Side-chain swaps in an antibody Fv against a Tahibacter antitoxin

The target was an MbcA/ParS/Xre antitoxin family protein from Tahibacter.

Target sequence: MSAPPHQSNSAVLADLARQARTARGELQAAQEAFARRALTLYESLRIIDDSLVQLATHVLGNSVIASTWLCSRNHHLSQRTPLEVLMVGDREAVVNELMRLEHGVY

Starting Fv, numbered sequentially along each chain: VH: EVQLVQSGAEVKKPGSSVKVSCKASGYDIDDGQIHWVRQAPGQSLEWIGYIFQFIDLNDYNQKFKNRATLTVDNPTNTAYMELSSLRSEDTAFYYCVNFRSGPDYWGQGTLVTVSS VL: DIQLTQSPSTLSASVGDRVTITCRASESITESGENYLTWFQQKPGKAPKLLMYAASKLASGVPSRFSGSGSGTEFTLTISSLQPDDFATYYCQQSYNFPYSFGQGTKVEVK

This is the structural model for those sequences.
């Protein structure tokens, strides 16, 4: 620093902090929208495959967590989502993953 | 065998922060949910929030949303709860919990005392 | 938010007594036949210990004198024949919706 322009550096950092808070707020809103969409899809899946939905909810604790899990990439499923795996007909792979999670690290 | 071992007791001044650790053994902490619960002396339990790092999901009781931060460090298999802007009413035992369908595992608790 | 209210708050009992503890939820915590109600036992100076999950399922290593029942908004924990090891505080907890919540506790103490 060639001079002590503390006020200008402080003002820039304050503005960046405000922008960061705004960006975090937008991210949170998007995450909440995703969770609501996932839960809507989960309720639709319940109509098609109630026993799978019951298992997932039981293993993962509640529908909010289970619906998000269904729509999230899973490295045990080769980075596919459980929903994508169901779409290609491999229900057994999804059930096996849920059984692994239920038993934990046994 | 699954175990959750927490860091030791802390004495903090109002306005400061505390970071409690919870080391898991017997399972991969990334594959499970870690919840945090507190209990003020002589009172009931209060849920703080959870983290499920595997699917990058967390949530907080709204009471703590602006002051609590839950994280996981995969290399050390350790979860952390950081609580900032401490007040005397934050004095409590803090527990990490692996809530499961079936066996739940609780850490031994960490007493955090907030006093001047 | 879902509030849980336990009754009684304190219970004096003798070894051999049948003990019943009630937990009432402010709204239903049952969905698709699954009850999102857990019971914990806590002794002084110790972390809570899981007793029962899904309202009626016994946790591993818990004696069969413990049983649970109920659905919707009303649940009970029963100890068929109280033993010295059972003097403790008991909490119900719901995991149906966030934030998770706990009952205020029921202390079972020696008469």
């Amino acid at each position: 620093m060639s001079a002590p322009p503390h006020q200008s550096n402080s003002a820039v950092l304050a503005d960046l902090a405000r922008q960061a808070r705004t960006a975090r707020g937008e991210l949170q809103a998007a995450q909440e929208a995703f969770a609501r969409r996932a839960l809507t899809l989960y309720e639709s899946l319940r109509i098609i495959d109630d026993s799978l939905v019951q298992l997932a909810t039981h293993v993962l604790g509640n529908s909010v967590i289970a619906s998000t899990w269904l729509c999230s990439r899973n490295h045990h499923l080769s980075q596919r989502t459980p929903l994508e795996v169901l779409m290609v007909g491999d229900r057994e792979a999804v059930v096996n993953e849920l059984m692994r999670l239920e038993h934990g690290v046994y | 065998e699954v175990q959750l071992v927490q860091s030791g007791a802390e004495v903090k001044k109002p306005g400061s922060s505390v970071k409690v650790s919870c080391k898991a053994s017997g399972y991969d902490i990334d594959d499970g949910q870690i919840h945090w619960v507190r209990q003020a002396p002589g009172q009931s339990l209060e849920w703080i929030g959870y983290i499920f790092q595997f699917i990058d999901l967390n949530d907080y009781n709204q009471k703590f949303k602006n002051r609590a931060t839950l994280t996981v460090d995969n290399p050390t298999n350790t979860a952390y709860m950081e609580l900032s802007s401490l007040r005397s009413e934050d004095t409590a035992f803090y527990y990490c919990v692996n809530f499961r369908s079936g066996p739940d595992y609780w850490g031994q608790g960490t007493l955090v005392t907030v006093s001047s | 938010d879902i509030q849980l209210t336990q009754s009684p708050s304190t219970l004096s009992a003798s070894v051999g007594d049948r003990v019943t503890i009630t937990c009432r939820a402010s709204e239903s915590i049952t969905e698709s036949g699954e009850n999102y109600l857990t019971w914990f036992q806590q002794k002084p100076g110790k972390a809570p210990k899981l007793l029962m999950y899904a309202a009626s399922k016994l946790a591993s290593g818990v004696p069969s004198r413990f049983s649970g029942s109920g659905s919707g908004t009303e649940f009970t924990l029963t100890i068929s024949s109280l033993q010295p090891d059972d003097f403790a505080t008991y909490y119900c907890q719901q995991s149906y919706n966030f934030p998770y919540s706990f009952g205020q506790g029921t202390k079972v103490e020696v008469k």

Nothing was measured experimentally; all structures and binding effects were computational predictions.

Step 1. Heavy-chain R100->F was paired with light-chain Y36->F. The arginine had hydrogen-bonded to the backbone of target L101, and the tyrosine had rested against target T57. Predicted affinity fell, and the starting Fv remained the parent sequence. No reliable pose emerged, but phenylalanine's inability to replace the arginine's hydrogen bond may have contributed.

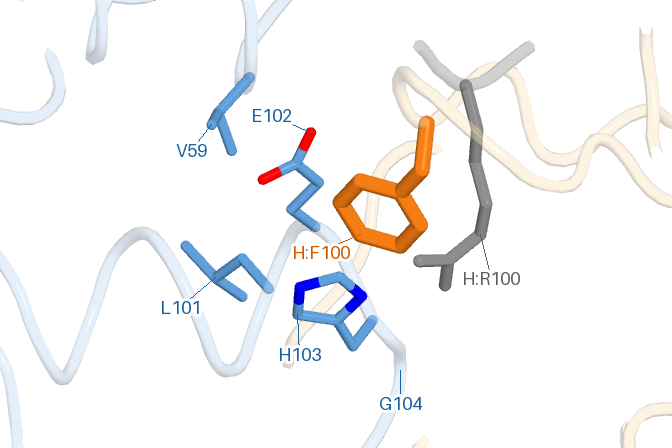
Heavy-chain R100->F near target L101 and E102, with the old side chain gray, the new one orange and target residues blue. Throughout, dashed lines are the polar contacts of just the one model drawn; a bond that most other predictions lack is treated as absent in the text.

Step 2. Heavy-chain L57->Y and light-chain F98->Q replaced a leucine touching target T68 and a ring lying against target N62, V64 and I65. The variant was inferior by the score and was dropped. Its placement was uncertain; polar glutamine may have suited the valine and isoleucine poorly, or tyrosine may have been too bulky.

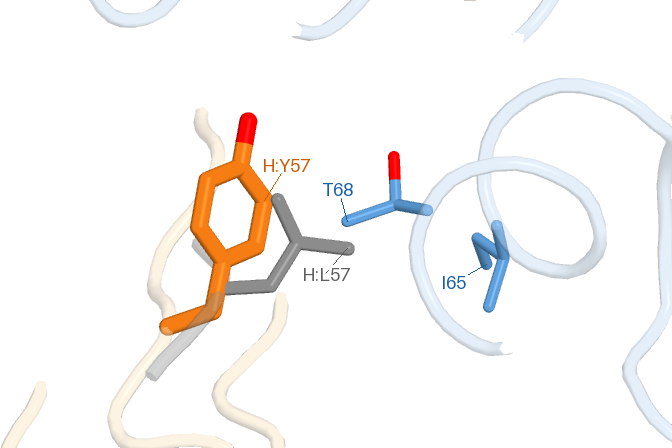
Heavy-chain L57->Y, overlaid on the parent pose, with target I65 and T68.

Step 3. Heavy-chain Y105->A and light-chain E34->A shortened residues that had, respectively, grazed target Y106 and hydrogen-bonded to target H58. The pair was predicted to be damaging and was not kept. The complex could not be modelled confidently, although alanine was unlikely to preserve either contact.

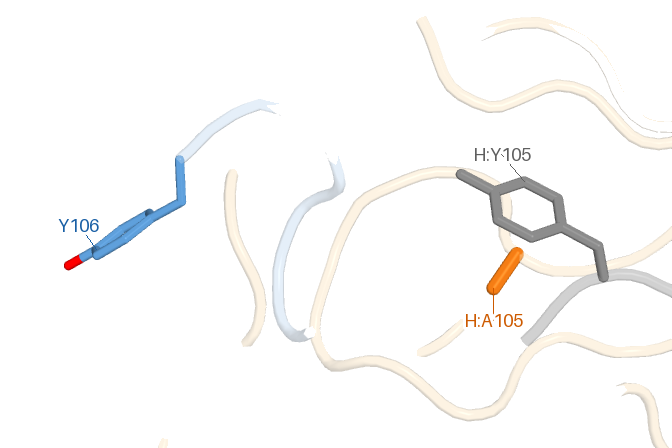
Heavy-chain Y105->A beside target Y106.

Step 4. Heavy-chain R100->N and light-chain Y100->T altered the hydrogen-bond partners of the target L101 backbone and target N62, respectively. The parent sequence proved superior by the score. No dependable pose was obtained; both replacements were polar but perhaps too short to reach those partners.

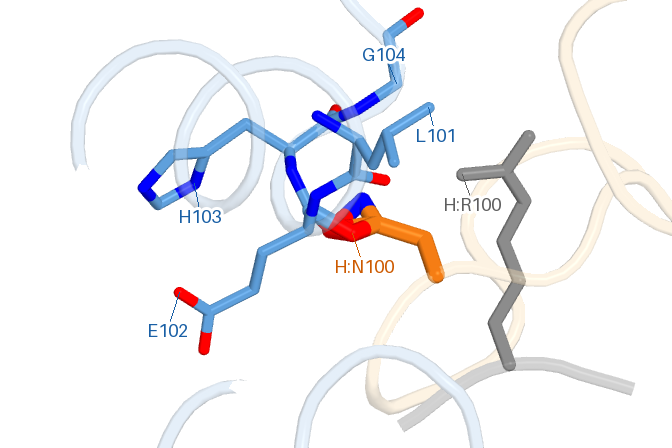
Heavy-chain R100->N with target L101 through G104.

Step 5. Heavy-chain Y50->V removed a ring from target I65, while light-chain E34->T replaced the glutamate bonded to target H58. Predicted affinity fell, and neither swap was retained. The binding geometry was unresolved. Both variants lacking this glutamate had now fared worse, but each carried a second swap that could have been responsible.

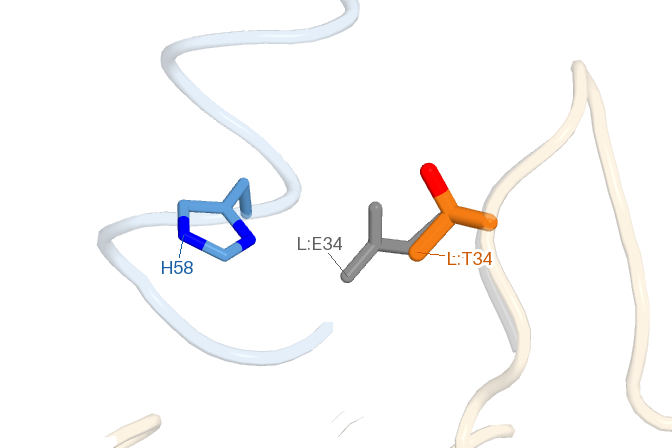
Light-chain E34->T, superimposed on the parent pose, near target H58.

Step 6. Heavy-chain F54->G and light-chain S32->G removed a ring contacting target N74, H75 and H76 and a hydroxyl bonded to target R46. The swaps were predicted to be tolerated, but were not adopted. Heavy-chain G54 only brushed target H75, and light-chain G32 had no stable contact. Gains elsewhere, including a light-chain S95 backbone hydrogen bond to target N62, may have compensated.

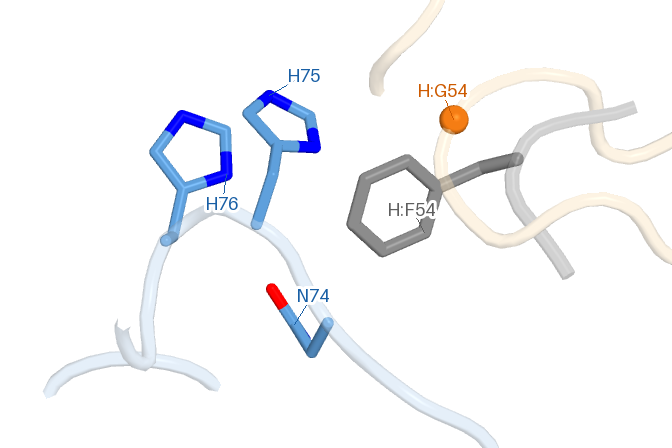
Heavy-chain F54->G with target N74, H75 and H76.

Step 7. Heavy-chain Q33->S accompanied light-chain S95->Y. The glutamine had bonded to the target L60 backbone and touched target I65; the serine had lightly contacted target G61 and N62. The result was inferior by the score and was discarded. Without a trustworthy pose, lost reach at the first position and crowding at the second remained conjectures.

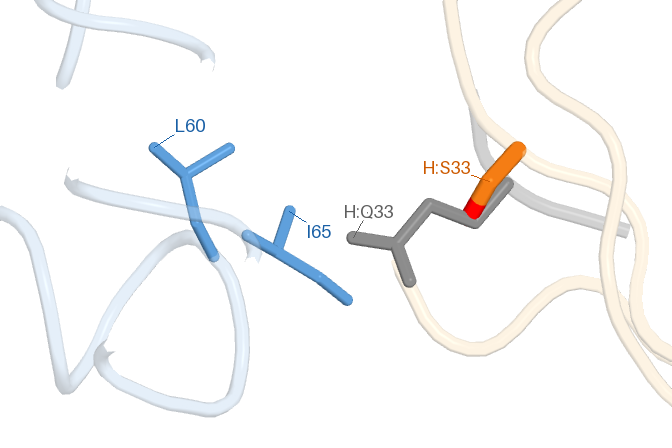
Heavy-chain Q33->S, placed on the parent pose, with target L60 and I65.

Step 8. Light-chain Y36->F and F98->L changed the residue against target T57 and the one against target N62, V64 and I65. Predicted affinity rose, and this variant became the parent sequence. Light-chain F36 contacted target T57 and N62, while light-chain L98 still covered target V64 and I65. Slightly smaller nonpolar groups may have fitted better, though neither swap was isolated. The result also pointed toward heavy-chain R100->F as the liability in step 1.

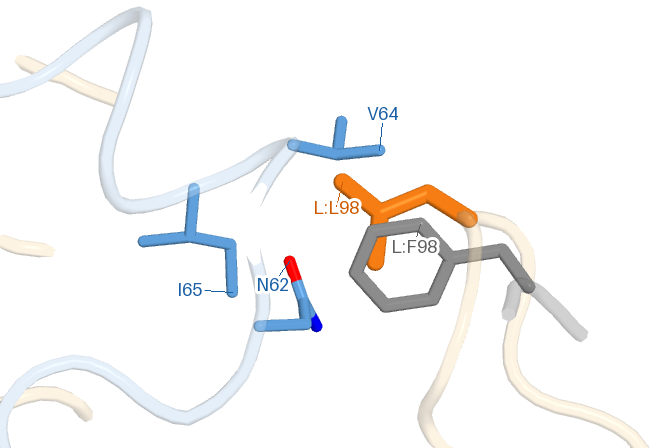
Light-chain F98->L with target N62, V64 and I65.

Step 9. Heavy-chain F54->M was combined with heavy-chain S101->R. The phenylalanine had leaned on target H75 and H76; the serine had hydrogen-bonded to target H58 and, through its backbone, to target Y106. The pair was predicted to be advantageous and was carried forward. Methionine contacted target N74, H76 and L101, and its backbone hydrogen-bonded to target H75. Arginine both bonded to and lay against target H58. The flexible methionine plausibly let its loop settle closer, although either swap could have supplied the gain.

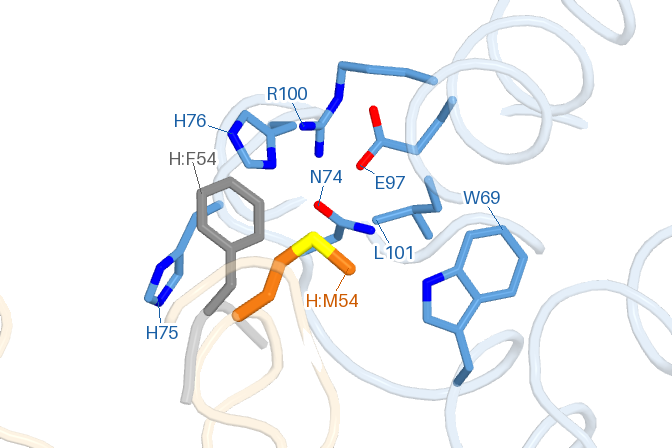
Heavy-chain F54->M among target N74, H75, H76 and L101.

Step 10. Light-chain E31->T and L98->F were tested together. The glutamate had formed a salt bridge with target R46 and a hydrogen bond with target S63, despite lying near the like-charged target E43; the leucine had touched target V64 and I65. Predicted affinity fell sharply, so the parent sequence stood. Threonine made no lasting contact, whereas phenylalanine kept the leucine's partners. Loss of the glutamate's interactions was a likely cause, though undoing a step 8 swap may also have mattered.

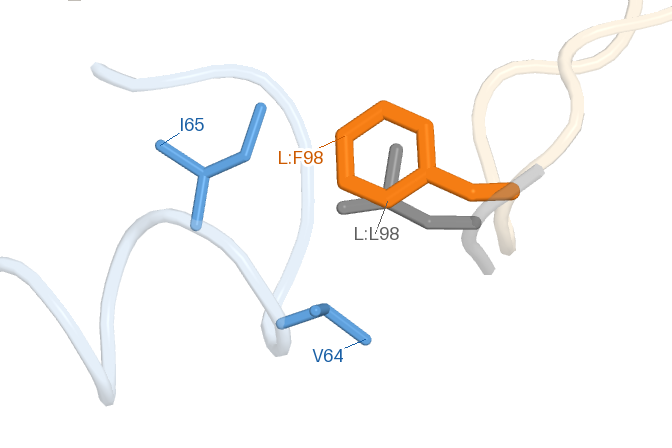
Light-chain L98->F beside target V64 and I65.

Step 11. Heavy-chain I55->L and Y105->N replaced an isoleucine nestled against target W69, S72 and N74 and a tyrosine resting on target Y106. The variant was far inferior by the score and was rejected. Leucine retained only target W69, asparagine had no persistent partner, and the pose shifted, with heavy-chain F52 losing target W69. Isoleucine's branching, the tyrosine ring or both may have steadied the earlier arrangement.

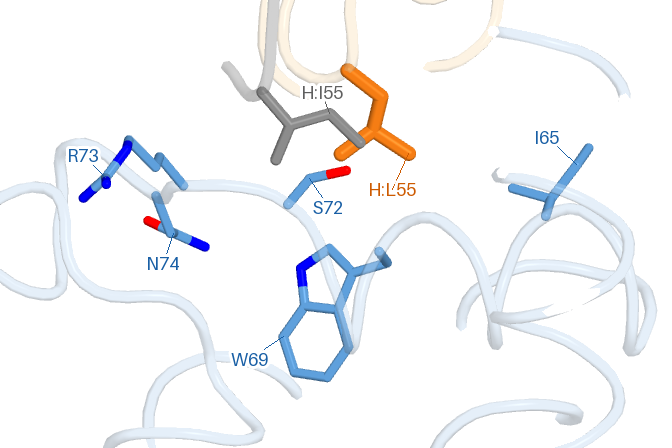
Heavy-chain I55->L with target W69, S72 and N74.

Step 12. Heavy-chain Y105->M and light-chain E31->H exchanged the ring on target Y106 and the carboxylate engaging target R46 and S63. The combination was predicted to be severely damaging and was set aside. No credible pose was found. Histidine could not supply a negative charge for the salt bridge, consistent with step 10, but the tyrosine's loss confounded that reading.

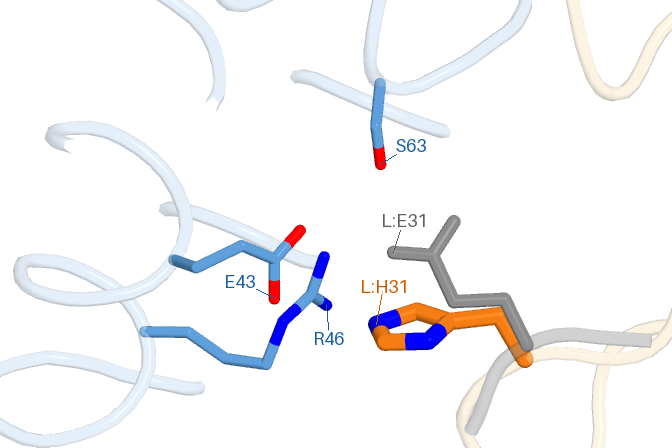
Light-chain E31->H, overlaid on the parent pose, with target E43, R46 and S63.

Step 13. Heavy-chain D30->E and G32->L changed an aspartate that skimmed target H75 and a glycine without regular target contact. This variant was superior by the score and became the parent sequence. Neither new residue added a contact, so no direct explanation was evident. Elsewhere, heavy-chain Y27, D31 and D56 gained packing against target G104, L101 and H75, respectively, while heavy-chain R100 lost target Y106 and light-chain L98 lost target V64. An indirect adjustment of the loops was possible.

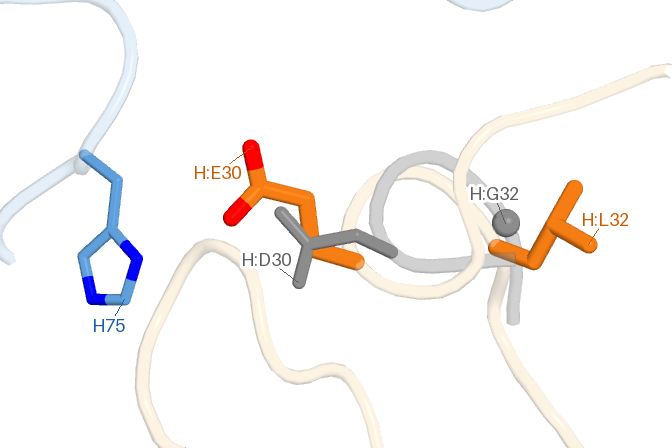
Heavy-chain D30->E and G32->L with target H75.

Step 14. Heavy-chain R101->T and P103->I replaced an arginine lying along target H58 and G61 and a proline with no consistent contact. Predicted affinity was essentially unchanged, and the parent sequence was kept. Threonine touched target H58 and hydrogen-bonded to its backbone, while isoleucine stayed unengaged. A positive charge therefore seemed unnecessary at heavy-chain position 101.

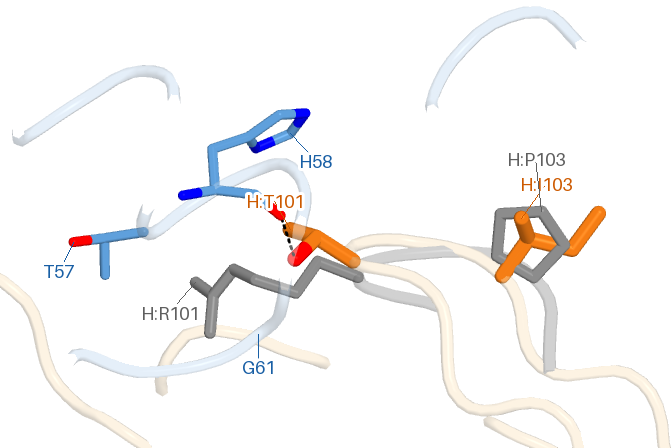
Heavy-chain R101->T and P103->I with target T57, H58 and G61.

Step 15. Heavy-chain P103->I was paired with light-chain Y96->L. The proline had lacked a steady partner, and the tyrosine had only grazed target N62 and V64. The variant was level by the score and was not adopted. Both replacements remained equally peripheral, which probably explained the result. Hydrogen bonds to target H75 were redistributed, with heavy-chain E30 gaining and heavy-chain M54 and D56 losing.

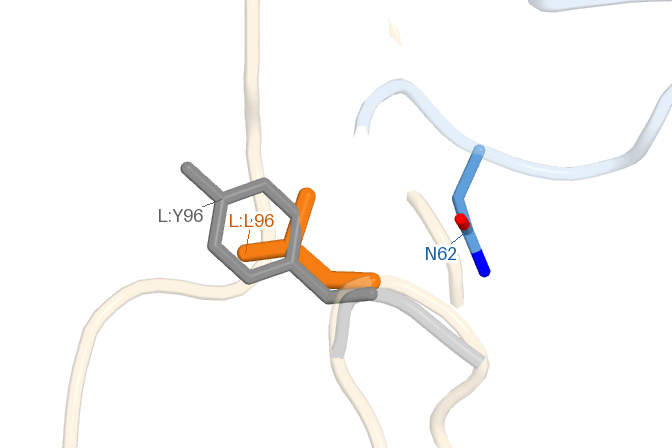
Light-chain Y96->L near target N62.

Step 16. Heavy-chain R101->T and light-chain Y96->L altered the contact with target H58 and G61 and the marginal one with target N62 and V64. They were predicted to be tolerated, leaving the parent sequence in place. Threonine again bonded to the target H58 backbone, leucine remained marginal, and heavy-chain R100 gained a salt bridge with target E102. Together, steps 14 to 16 suggested that each of their three swaps was roughly neutral.

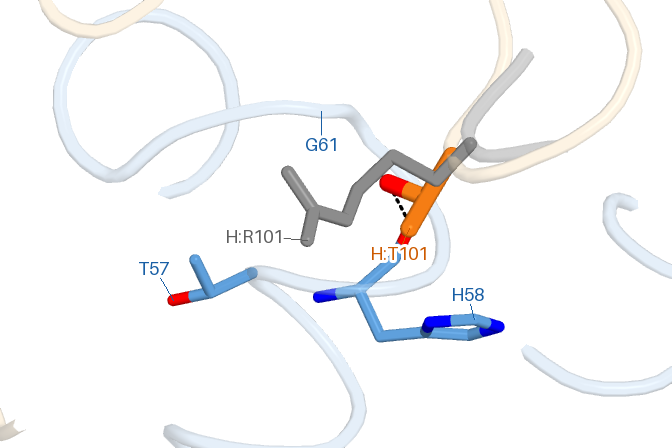
Heavy-chain R101->T beside target T57, H58 and G61.

Step 17. Heavy-chain I55->Q and light-chain Y100->I replaced the isoleucine against target W69 and S72 and the tyrosine bonded to target N62. Predicted affinity fell, and the swaps were dropped. Glutamine hydrogen-bonded to target N74 and the backbones of target W69 and S72, but the new isoleucine made no stable contact. The added bonds may not have repaid the cost of burying an amide and losing the tyrosine's bond.

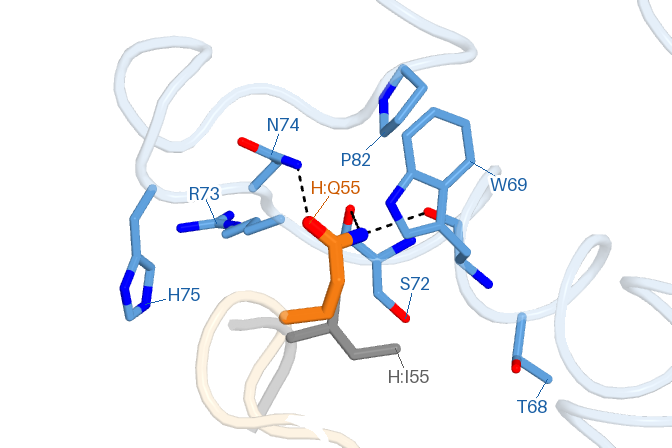
Heavy-chain I55->Q among target W69, S72 and N74.

The best design was that of step 13, which was far superior to the start by the score and had a confidently modelled interface. It carried heavy-chain D30->E, G32->L, F54->M and S101->R, with light-chain Y36->F and F98->L.

Final sequence: VH: EVQLVQSGAEVKKPGSSVKVSCKASGYDIEDLQIHWVRQAPGQSLEWIGYIFQMIDLNDYNQKFKNRATLTVDNPTNTAYMELSSLRSEDTAFYYCVNFRRGPDYWGQGTLVTVSS VL: DIQLTQSPSTLSASVGDRVTITCRASESITESGENFLTWFQQKPGKAPKLLMYAASKLASGVPSRFSGSGSGTEFTLTISSLQPDDFATYYCQQSYNLPYSFGQGTKVEVK

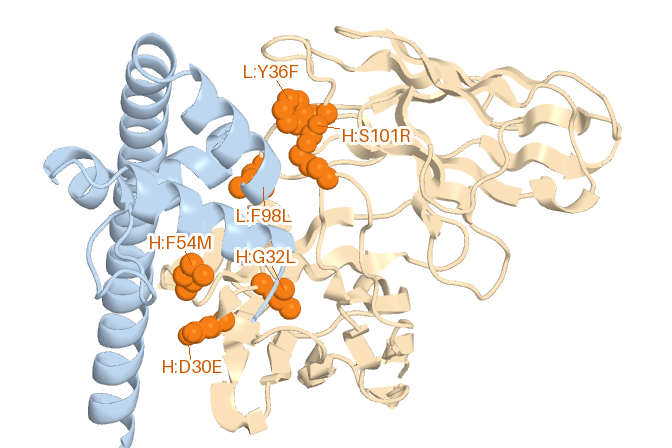
The final complex, with the target pale blue, the binder pale orange and side chains differing from the start as orange spheres.

Overall, the predictions favored nonpolar packing surrounded by polar anchors. Aromatic heavy-chain Y50 and F52 and branched I55 covered target L60, I65, W69 and S72, while flexible heavy-chain M54 met target N74, H75 and L101. Nonpolar light-chain F36 and L98 were favored as a pair, as were heavy-chain E30 and L32. The anchors were acidic light-chain E31 and heavy-chain D31 opposite target R46 and R100, long hydrogen-bond donors at heavy-chain Q33 and R100 reaching the target backbone, and light-chain Y100 bonded to target N62. Beside target H58, heavy-chain position 101 accepted arginine or threonine.

The predictions disfavored variants that replaced the tested anchors, changed heavy-chain I55, or removed heavy-chain Y50, heavy-chain Y105 or light-chain E34. Extra hydrogen bonds alone did not ensure higher predicted affinity. Because every step paired two swaps, these preferences for individual positions remained inferences.